Substitutions in a minibinder against a PIN domain-containing protein

The target was a PIN domain-containing protein from a Micrarchaeota archaeon.

Target sequence: MYFLDTYAMIEYLRGNRKAEKIIENGDFCTSDYQLMELYYISLREQGENRAEEYFEAFAIAKVSIPERTLKNAMKMRLEFQNKGKNISYVDAIGYAYSLENGMEFVTGDAAFAGLGNVENISR

Starting binder sequence: MSEEEEKLVEELIEKAKNILKDIREGKSASKLYEQLKEVIKVRSKLGGLFNGLVLKVFKVIKELEEGKISREEAAERMENLIEEVKEIKKALQ

This is the structural model for those sequences.
């Protein structure tokens, strides 16, 4: 099962073949935090009508993030920062949730390179 | 698969057929996205089943709107998606 970060959803919408294979052939989820980012980027770049359509398409697989996961995500973000890797709050949340639930975290961020539960979809 | 789930899958097929019909009739992308909402409503009652269907339908509408595929190609892809759902339903019985 895959957890989609915001980059994964954007790359799917752009026609990235790796993202298409993962999303169309597998079970996936995401959260309100990633959807919030997707909506903002889509709103900024393509306008409200498109942002609504993209949000609604991916919201079908929304999961709730427990409070403990949010706290663990922030601890993990600090650990990344201590190793010289700056990841966003939203990426930390998706990564933490993925680890806690035995999921593959789908991202393009090099900060996650080499981690066993990460599916990297860089261009 | 329960009797209720079977009825929901049949409704899902019906909603997807409405999109196919609207594509063939030359309806706007706005109308097709409105019809996608009906697919999403039915799918939401099925739990995690058919997650990929919504995004595949969404991509047909998006690519049609962007001029990447013709209405004939969009209709063919919708036909294939509807058949895929029917085959999954049969396999789950």
């Amino acid at each position: 099962m895959y957890f989609l970060d915001t980059y994964a959803m954007i790359e799917y919408l752009r026609g990235n073949r790796k993202a298409e294979k993962i999303i169309e052939n597998g079970d996936f989820c995401t959260s309100d935090y990633q959807l919030m980012e997707l909506y903002y980027i889509s709103l900024r770049e393509q306008g409200e009508n498109r942002a609504e359509e993209y949000f609604e398409a991916f919201a079908i697989a929304k999961v709730s993030i427990p409070e403990r996961t949010l706290k663990n995500a922030m601890k993990m973000r600090l650990e990344f920062q201590n190793k010289g890797k700056n990841i966003s709050y939203v990426d930390a949340i998706g990564y933490a949730y993925s680890l806690e639930n035995g999921m593959e975290f789908v991202t393009g961020d090099a900060a996650f390179a080499g981690l066993g539960n990460v599916e990297n979809i860089s261009r | 698969m329960s009797e209720e789930e079977e009825k929901l899958v049949e409704e899902l097929i019906e909603k997807a057929k409405n999109i196919l019909k609207d594509i063939r009739e030359g309806k706007s992308a706005s109308k097709l996205y409105e019809q996608l909402k009906e697919v999403i409503k039915v799918r939401s009652k099925l739990g995690g089943l058919f997650n990929g269907l919504v995004l595949k339908v969404f991509k047909v509408i998006k690519e049609l709107e962007e001029g990447k595929i013709s209405r004939e190609e969009a209709a063919e892809r919708m036909e294939n998606l509807i058949e895929e759902v029917k085959e999954i339903k049969k396999a789950l019985q």

All structures and binding effects described here were computed and would need to be confirmed by experiment.

Round 1 combined K37E, G52R, K59Y and E65R, and the variant was predicted to bind worse than the starting design. Binder K59 and E65 had formed salt bridges with target E20 and R50, respectively. Losing these charge pairs may have mattered, but the variant could not be placed reliably, and no single substitution could be blamed.

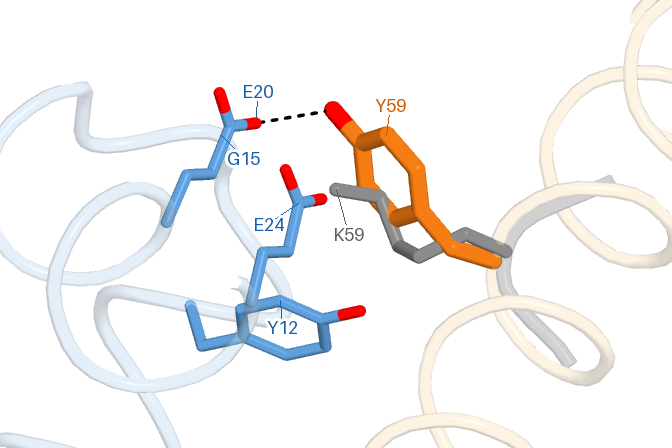
K59Y is shown with target Y12, G15, E20 and E24, with the old side chain in gray, the new one in orange and target residues in blue. Dashes in these pictures mark polar contacts in a single prediction; the text counts only contacts that most of the models share.

In round 2, K62E lowered predicted affinity. The binder's lysine had hydrogen-bonded to the backbone of target L13 and rested against target Y54. Glutamate cannot donate such a bond, a plausible explanation, although no dependable complex was obtained.

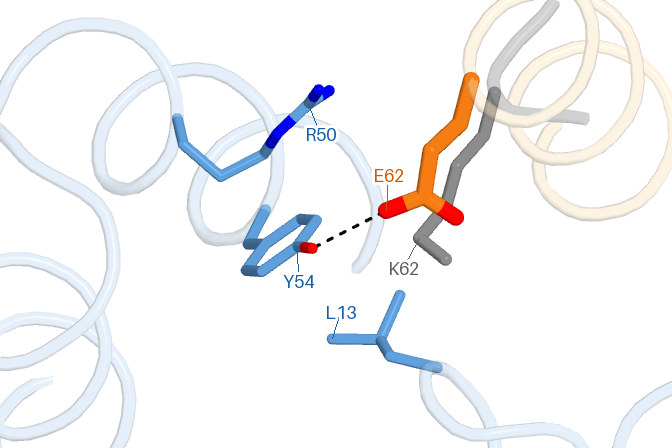
K62E is shown with target L13, R50 and Y54.

Round 3 introduced S30D, and the modelled interaction became much stronger. The serine, in binder helix 2, had made no consistent contact, whereas aspartate formed a salt bridge with target R50, probably the main source of the gain. Binder Y33, K37 and N51 also gained packing against target R50, E56 and G26, respectively, while binder R43 lost its hydrogen bond to the target I60 backbone. This variant became the working design.

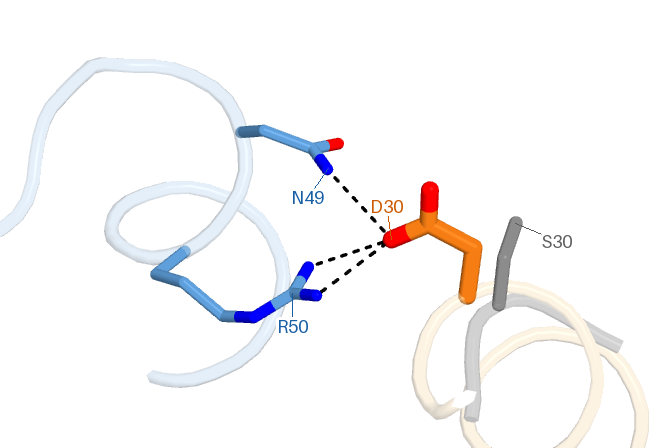
S30D is shown with target N49 and R50.

A16M, in round 4, left predicted affinity about the same. Neither side chain at this helix 1 position engaged the target consistently, and alanine was retained.

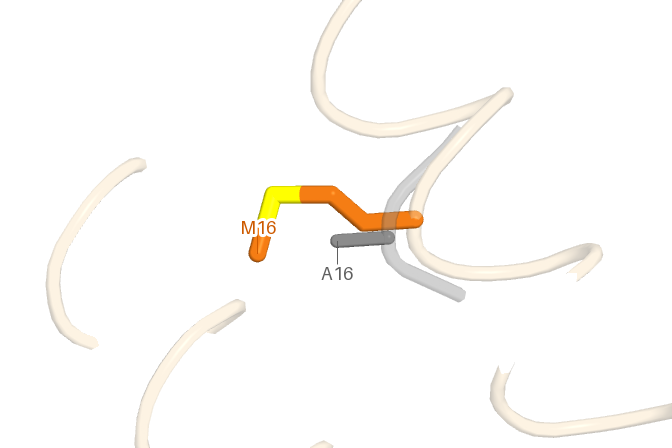
A16M is shown, with no target residue near enough to draw.

Round 5 brought together N18D, I40F, G52L and F58K, which were expected to hurt and were discarded. The binder adopted a different pose: its position 40 moved from target I60 to E24, and its new L52 lay against target L13, E53 and Y54. Binder F58 had covered target L13, Y54 and A57, but the lysine only grazed target I23 and F28. A charge may have suited that largely nonpolar patch poorly, though its effect was not isolated.

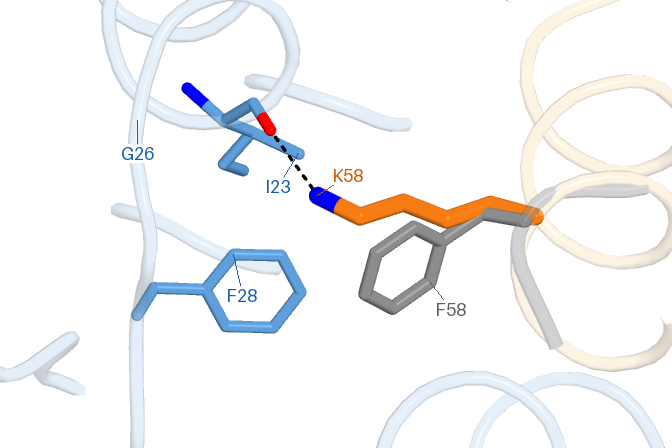
F58K is shown with target I23, G26 and F28, with the old binder overlaid on the new pose.

With Y33F in round 6, the binder was predicted to bind worse. Both rings lay against target R50 and E53, while binder E65 lost its packing on R50 and binder R43 regained its bond to target I60. The tyrosine hydroxyl may have suited these charged neighbours better than a bare ring.

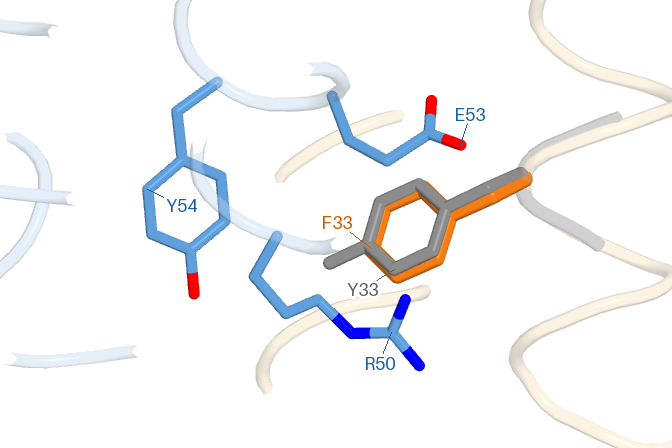
Y33F is shown with target R50, E53 and Y54.

Round 7 tested K56R, which was inferior by the score. Arginine lay against target E24 as lysine had, binder N51 shifted from target G26 to F28, and binder R43 and K59 gained hydrogen bonds to the target backbone. These contacts did not explain the decline.

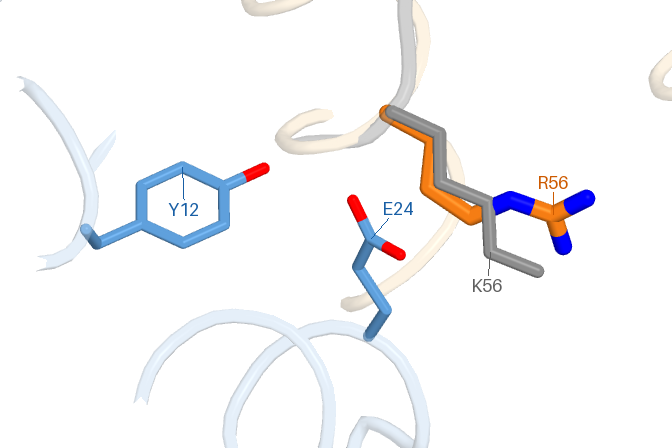
K56R is shown with target Y12 and E24.

In round 8, L55Q weakened the modelled interaction. The leucine, in binder helix 3, had nestled among target Y12, I23, F28, F58 and I60. Glutamine kept all but I60 and added a hydrogen bond to the target A57 backbone, while binder K37 and I40 lost packing against target E56 and I60. The new bond probably did not repay the cost of placing a polar amide in a hydrophobic pocket.

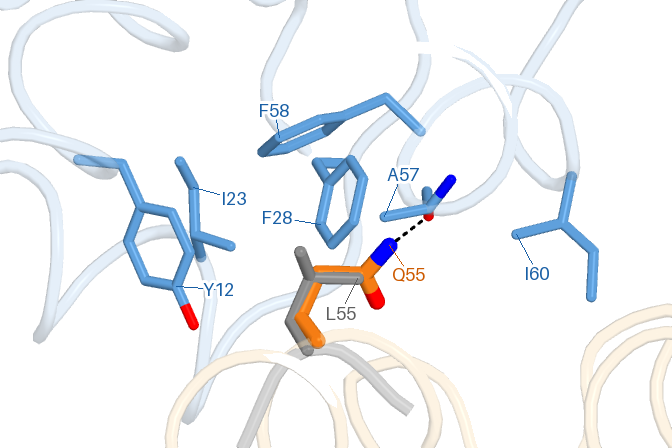
L55Q is shown with target Y12, I23, F28, A57, F58 and I60.

K37S followed in round 9, and predicted affinity was much lower. The binder's lysine had formed a salt bridge with target E53 and lain along target E56, whereas serine offered only a hydrogen bond to E56. This acidic stretch appeared to favor a long, positively charged partner.

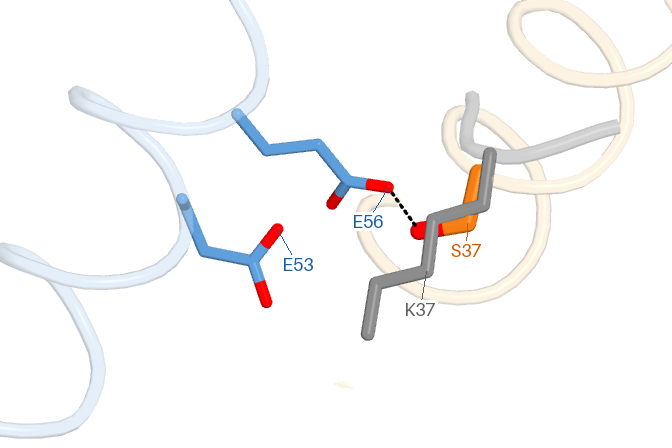
K37S is shown with target E53 and E56.

Round 10 made the substitution A29D, which was expected to hurt. Alanine and aspartate both only brushed target R50, so the added charge gained no salt bridge. The contacts gave no clear reason for the loss.

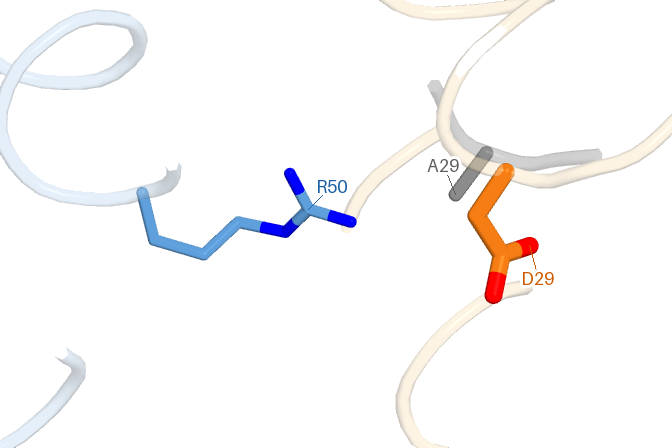
A29D is shown with target R50.

Round 11 combined K37E, V54L, K62R and E65L, and the result was predicted to bind far worse. Binder K37 and E65 had paired with target E53 and R50, while binder V54 had touched target I60 and binder K62 had bonded to target L13. Reversing one paired charge and removing another was a likely cause, but no trustworthy pose emerged and the effects could not be separated.

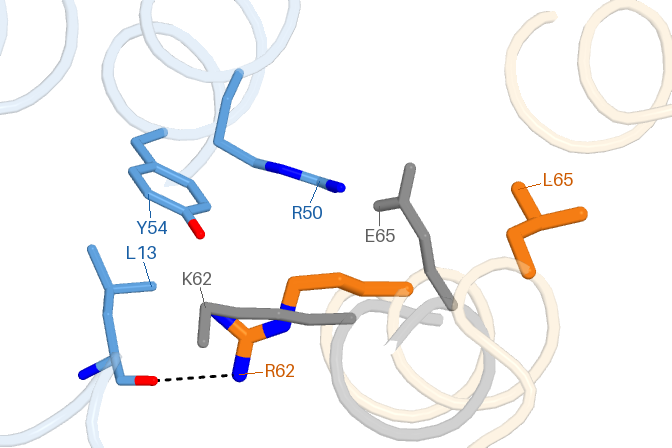
K62R and E65L are shown with target L13, R50 and Y54.

In round 12, D30E made the modelled interaction much weaker. Glutamate preserved the charge but lost the salt bridge with target R50 and found no other lasting contact. Its extra methylene presumably put the carboxylate out of position, suggesting that geometry mattered along with charge.

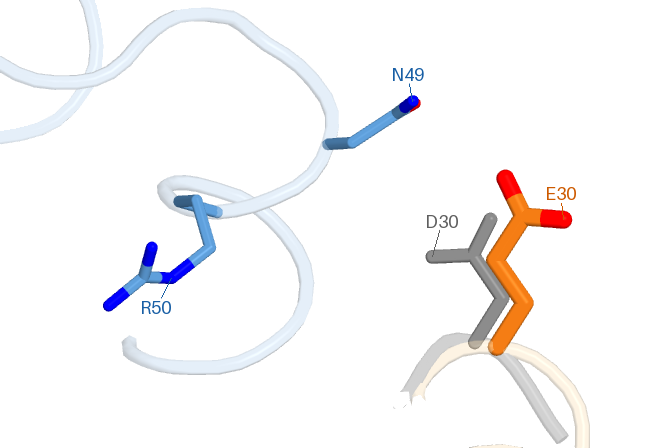
D30E is shown with target N49 and R50.

I40A, in round 13, sharply lowered predicted affinity. The binder's isoleucine had packed against target I60, which alanine scarcely reached, and binder N51 and E65 lost packing against target I60 and R50. The smaller side chain probably left a hydrophobic surface poorly covered.

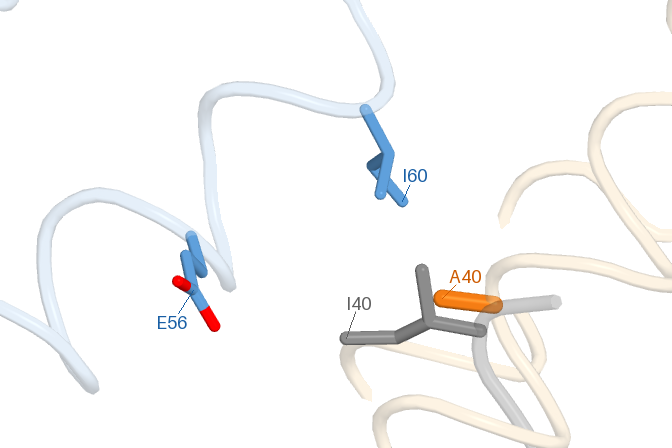
I40A is shown with target E56 and I60.

Round 14 introduced L55M, and the variant was predicted to bind far better. Methionine kept the backbone hydrogen bond to target Y12 and the packing against target Y12, I23, F28 and F58, while exchanging target I60 for A57. Its flexible, unbranched chain may have fitted the pocket better than leucine, without the polarity of glutamine. L55M joined S30D in the working design.

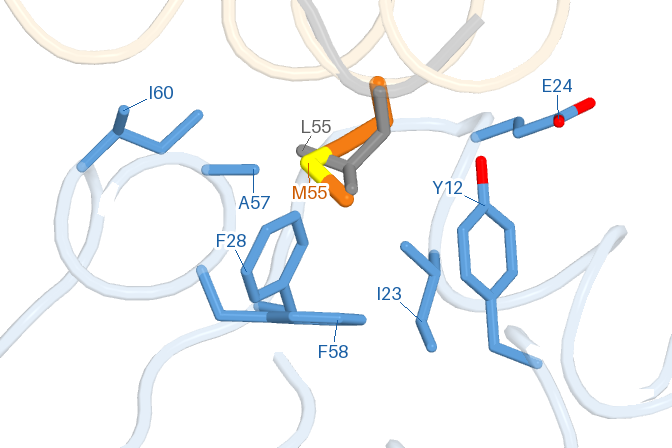
L55M is shown with target Y12, I23, E24, F28, A57, F58 and I60.

After V9I in round 15, the modelled interaction was essentially unchanged. This helix 1 position had no stable target contact with either residue, and the substitution was not kept.

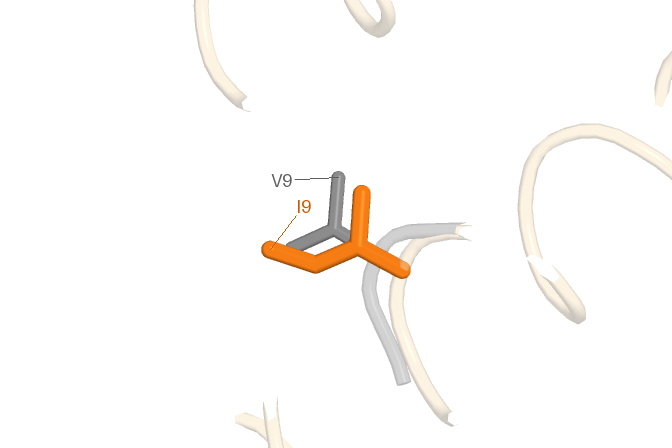
V9I is shown, with no target residue near enough to draw.

Round 16 combined I19T, R43K, G48S and F58L, and predicted affinity was higher. Binder F58 had contacted target Y12, L13, Y54 and A57, of which leucine kept only Y54. Binder K43 and S48 only skimmed target I60 and G26, and binder T19 made no regular contact. Elsewhere, binder I40 gained packing against target E56 and A57, and binder N51 gained a hydrogen bond to the target G26 backbone, although binder K37 lost a salt bridge to target E56 and binder M55 lost contact with target A57. The helices may have settled more favorably, but no substitution could be credited alone. All four entered the working design.

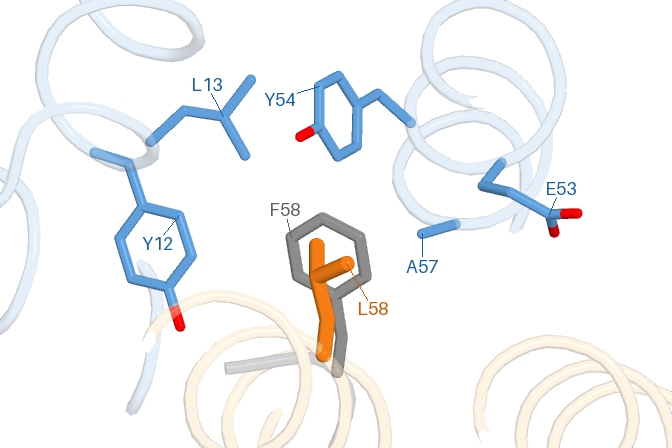
F58L is shown with target Y12, L13, E53, Y54 and A57.

In round 17, the set K7E, L32M, V54P and M55L was far inferior by the score. Binder V54 had rested on target A57 and I60, whereas proline hardly met I60 and, lacking a backbone NH, may have disturbed helix 3. Binder L55 still occupied the pocket but reversed an earlier favorable change. Binder positions 7 and 32 had no steady part in the interface, and the individual contributions remained unresolved.

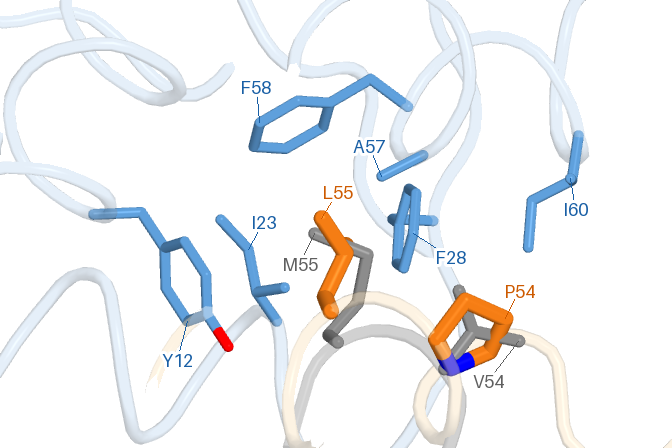
M55L and V54P are shown with target Y12, I23, F28, A57, F58 and I60.

Round 18 applied K62E to the updated working design, and the modelled interaction got weaker. Glutamate lost the hydrogen bond to the target L13 backbone and kept only marginal contact with target L13 and Y54, supporting the interpretation of round 2.

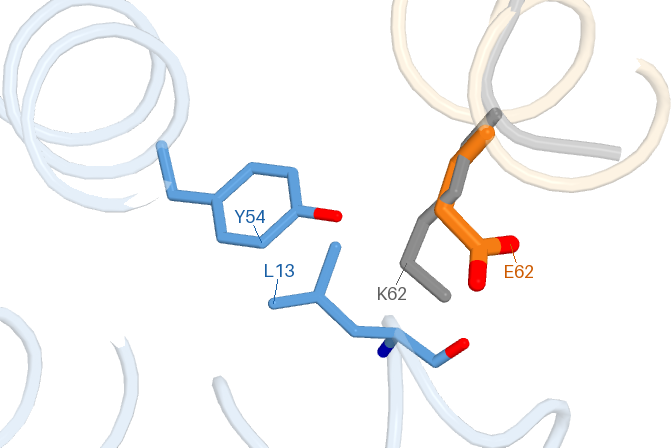
K62E is shown with target L13 and Y54.

Round 19 tested N51Y, M55V, K56H and L58I, which together were predicted to bind far worse. The replaced binder residues had engaged target G26, the pocket around F28, E24 and Y54, respectively. Short, branched valine may have underfilled the pocket, and tyrosine may have been too bulky near target G26, but without a reliable structure these explanations remained tentative.

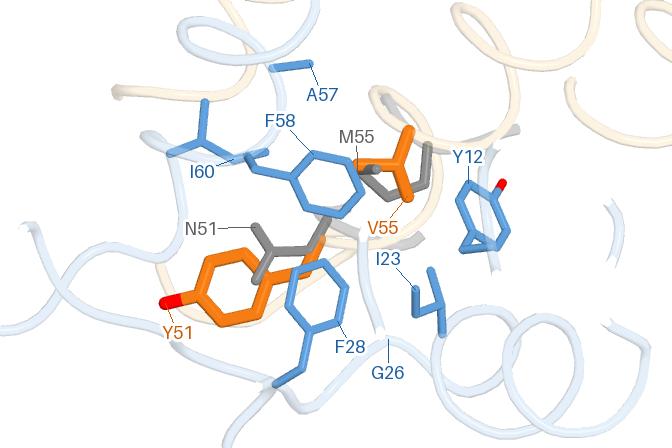
M55V and N51Y are shown with target Y12, I23, G26, F28, A57, F58 and I60.

The best design overall came from round 16 and carried I19T, S30D, R43K, G48S, L55M and F58L. It had a confidently modelled interface and was predicted to bind far better than the starting design.

Final binder sequence: MSEEEEKLVEELIEKAKNTLKDIREGKSADKLYEQLKEVIKVKSKLGSLFNGLVMKVLKVIKELEEGKISREEAAERMENLIEEVKEIKKALQ

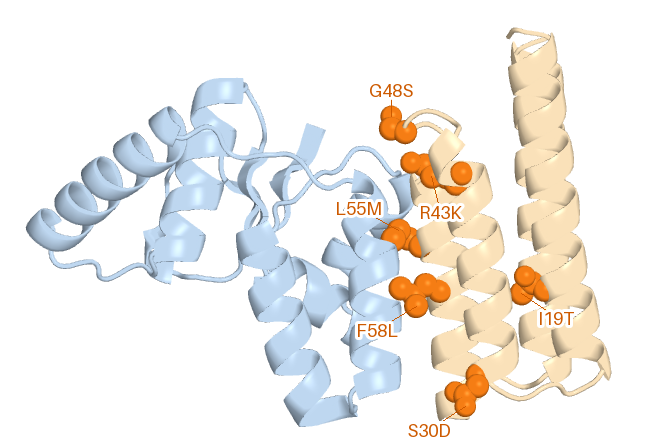
The final complex is shown with the target in pale blue, the binder in pale orange and side chains that differ from the start as orange spheres.

Overall, the predictions favored a hydrophobic centre bordered by matched charges, presented by binder helices 2 and 3. At the centre, they preferred methionine at binder position 55 for the pocket of target Y12, I23, F28 and F58, with nonpolar binder I40 and V54 covering target A57 and I60. Leucine sufficed at binder position 58, against target Y54, in the company of the other round 16 substitutions. At the border, they favored aspartate at binder position 30 for target R50, tyrosine at 33 beside target R50 and E53, lysine at 37 for target E53, and lysine at 62 for the target L13 backbone. Binder N51, K59 and E65 supplied further polar links to target G26, E20 and R50, although none was tested alone.

The binder changes predicted to hurt on their own were glutamine at 55, alanine at 40, serine at 37, glutamate at 62 and aspartate at 29, along with the seemingly conservative D30E, Y33F and K56R. Combinations that reversed paired charges, put lysine at 58 or placed proline at 54 were also disfavored, whereas the single substitutions in helix 1 made little predicted difference.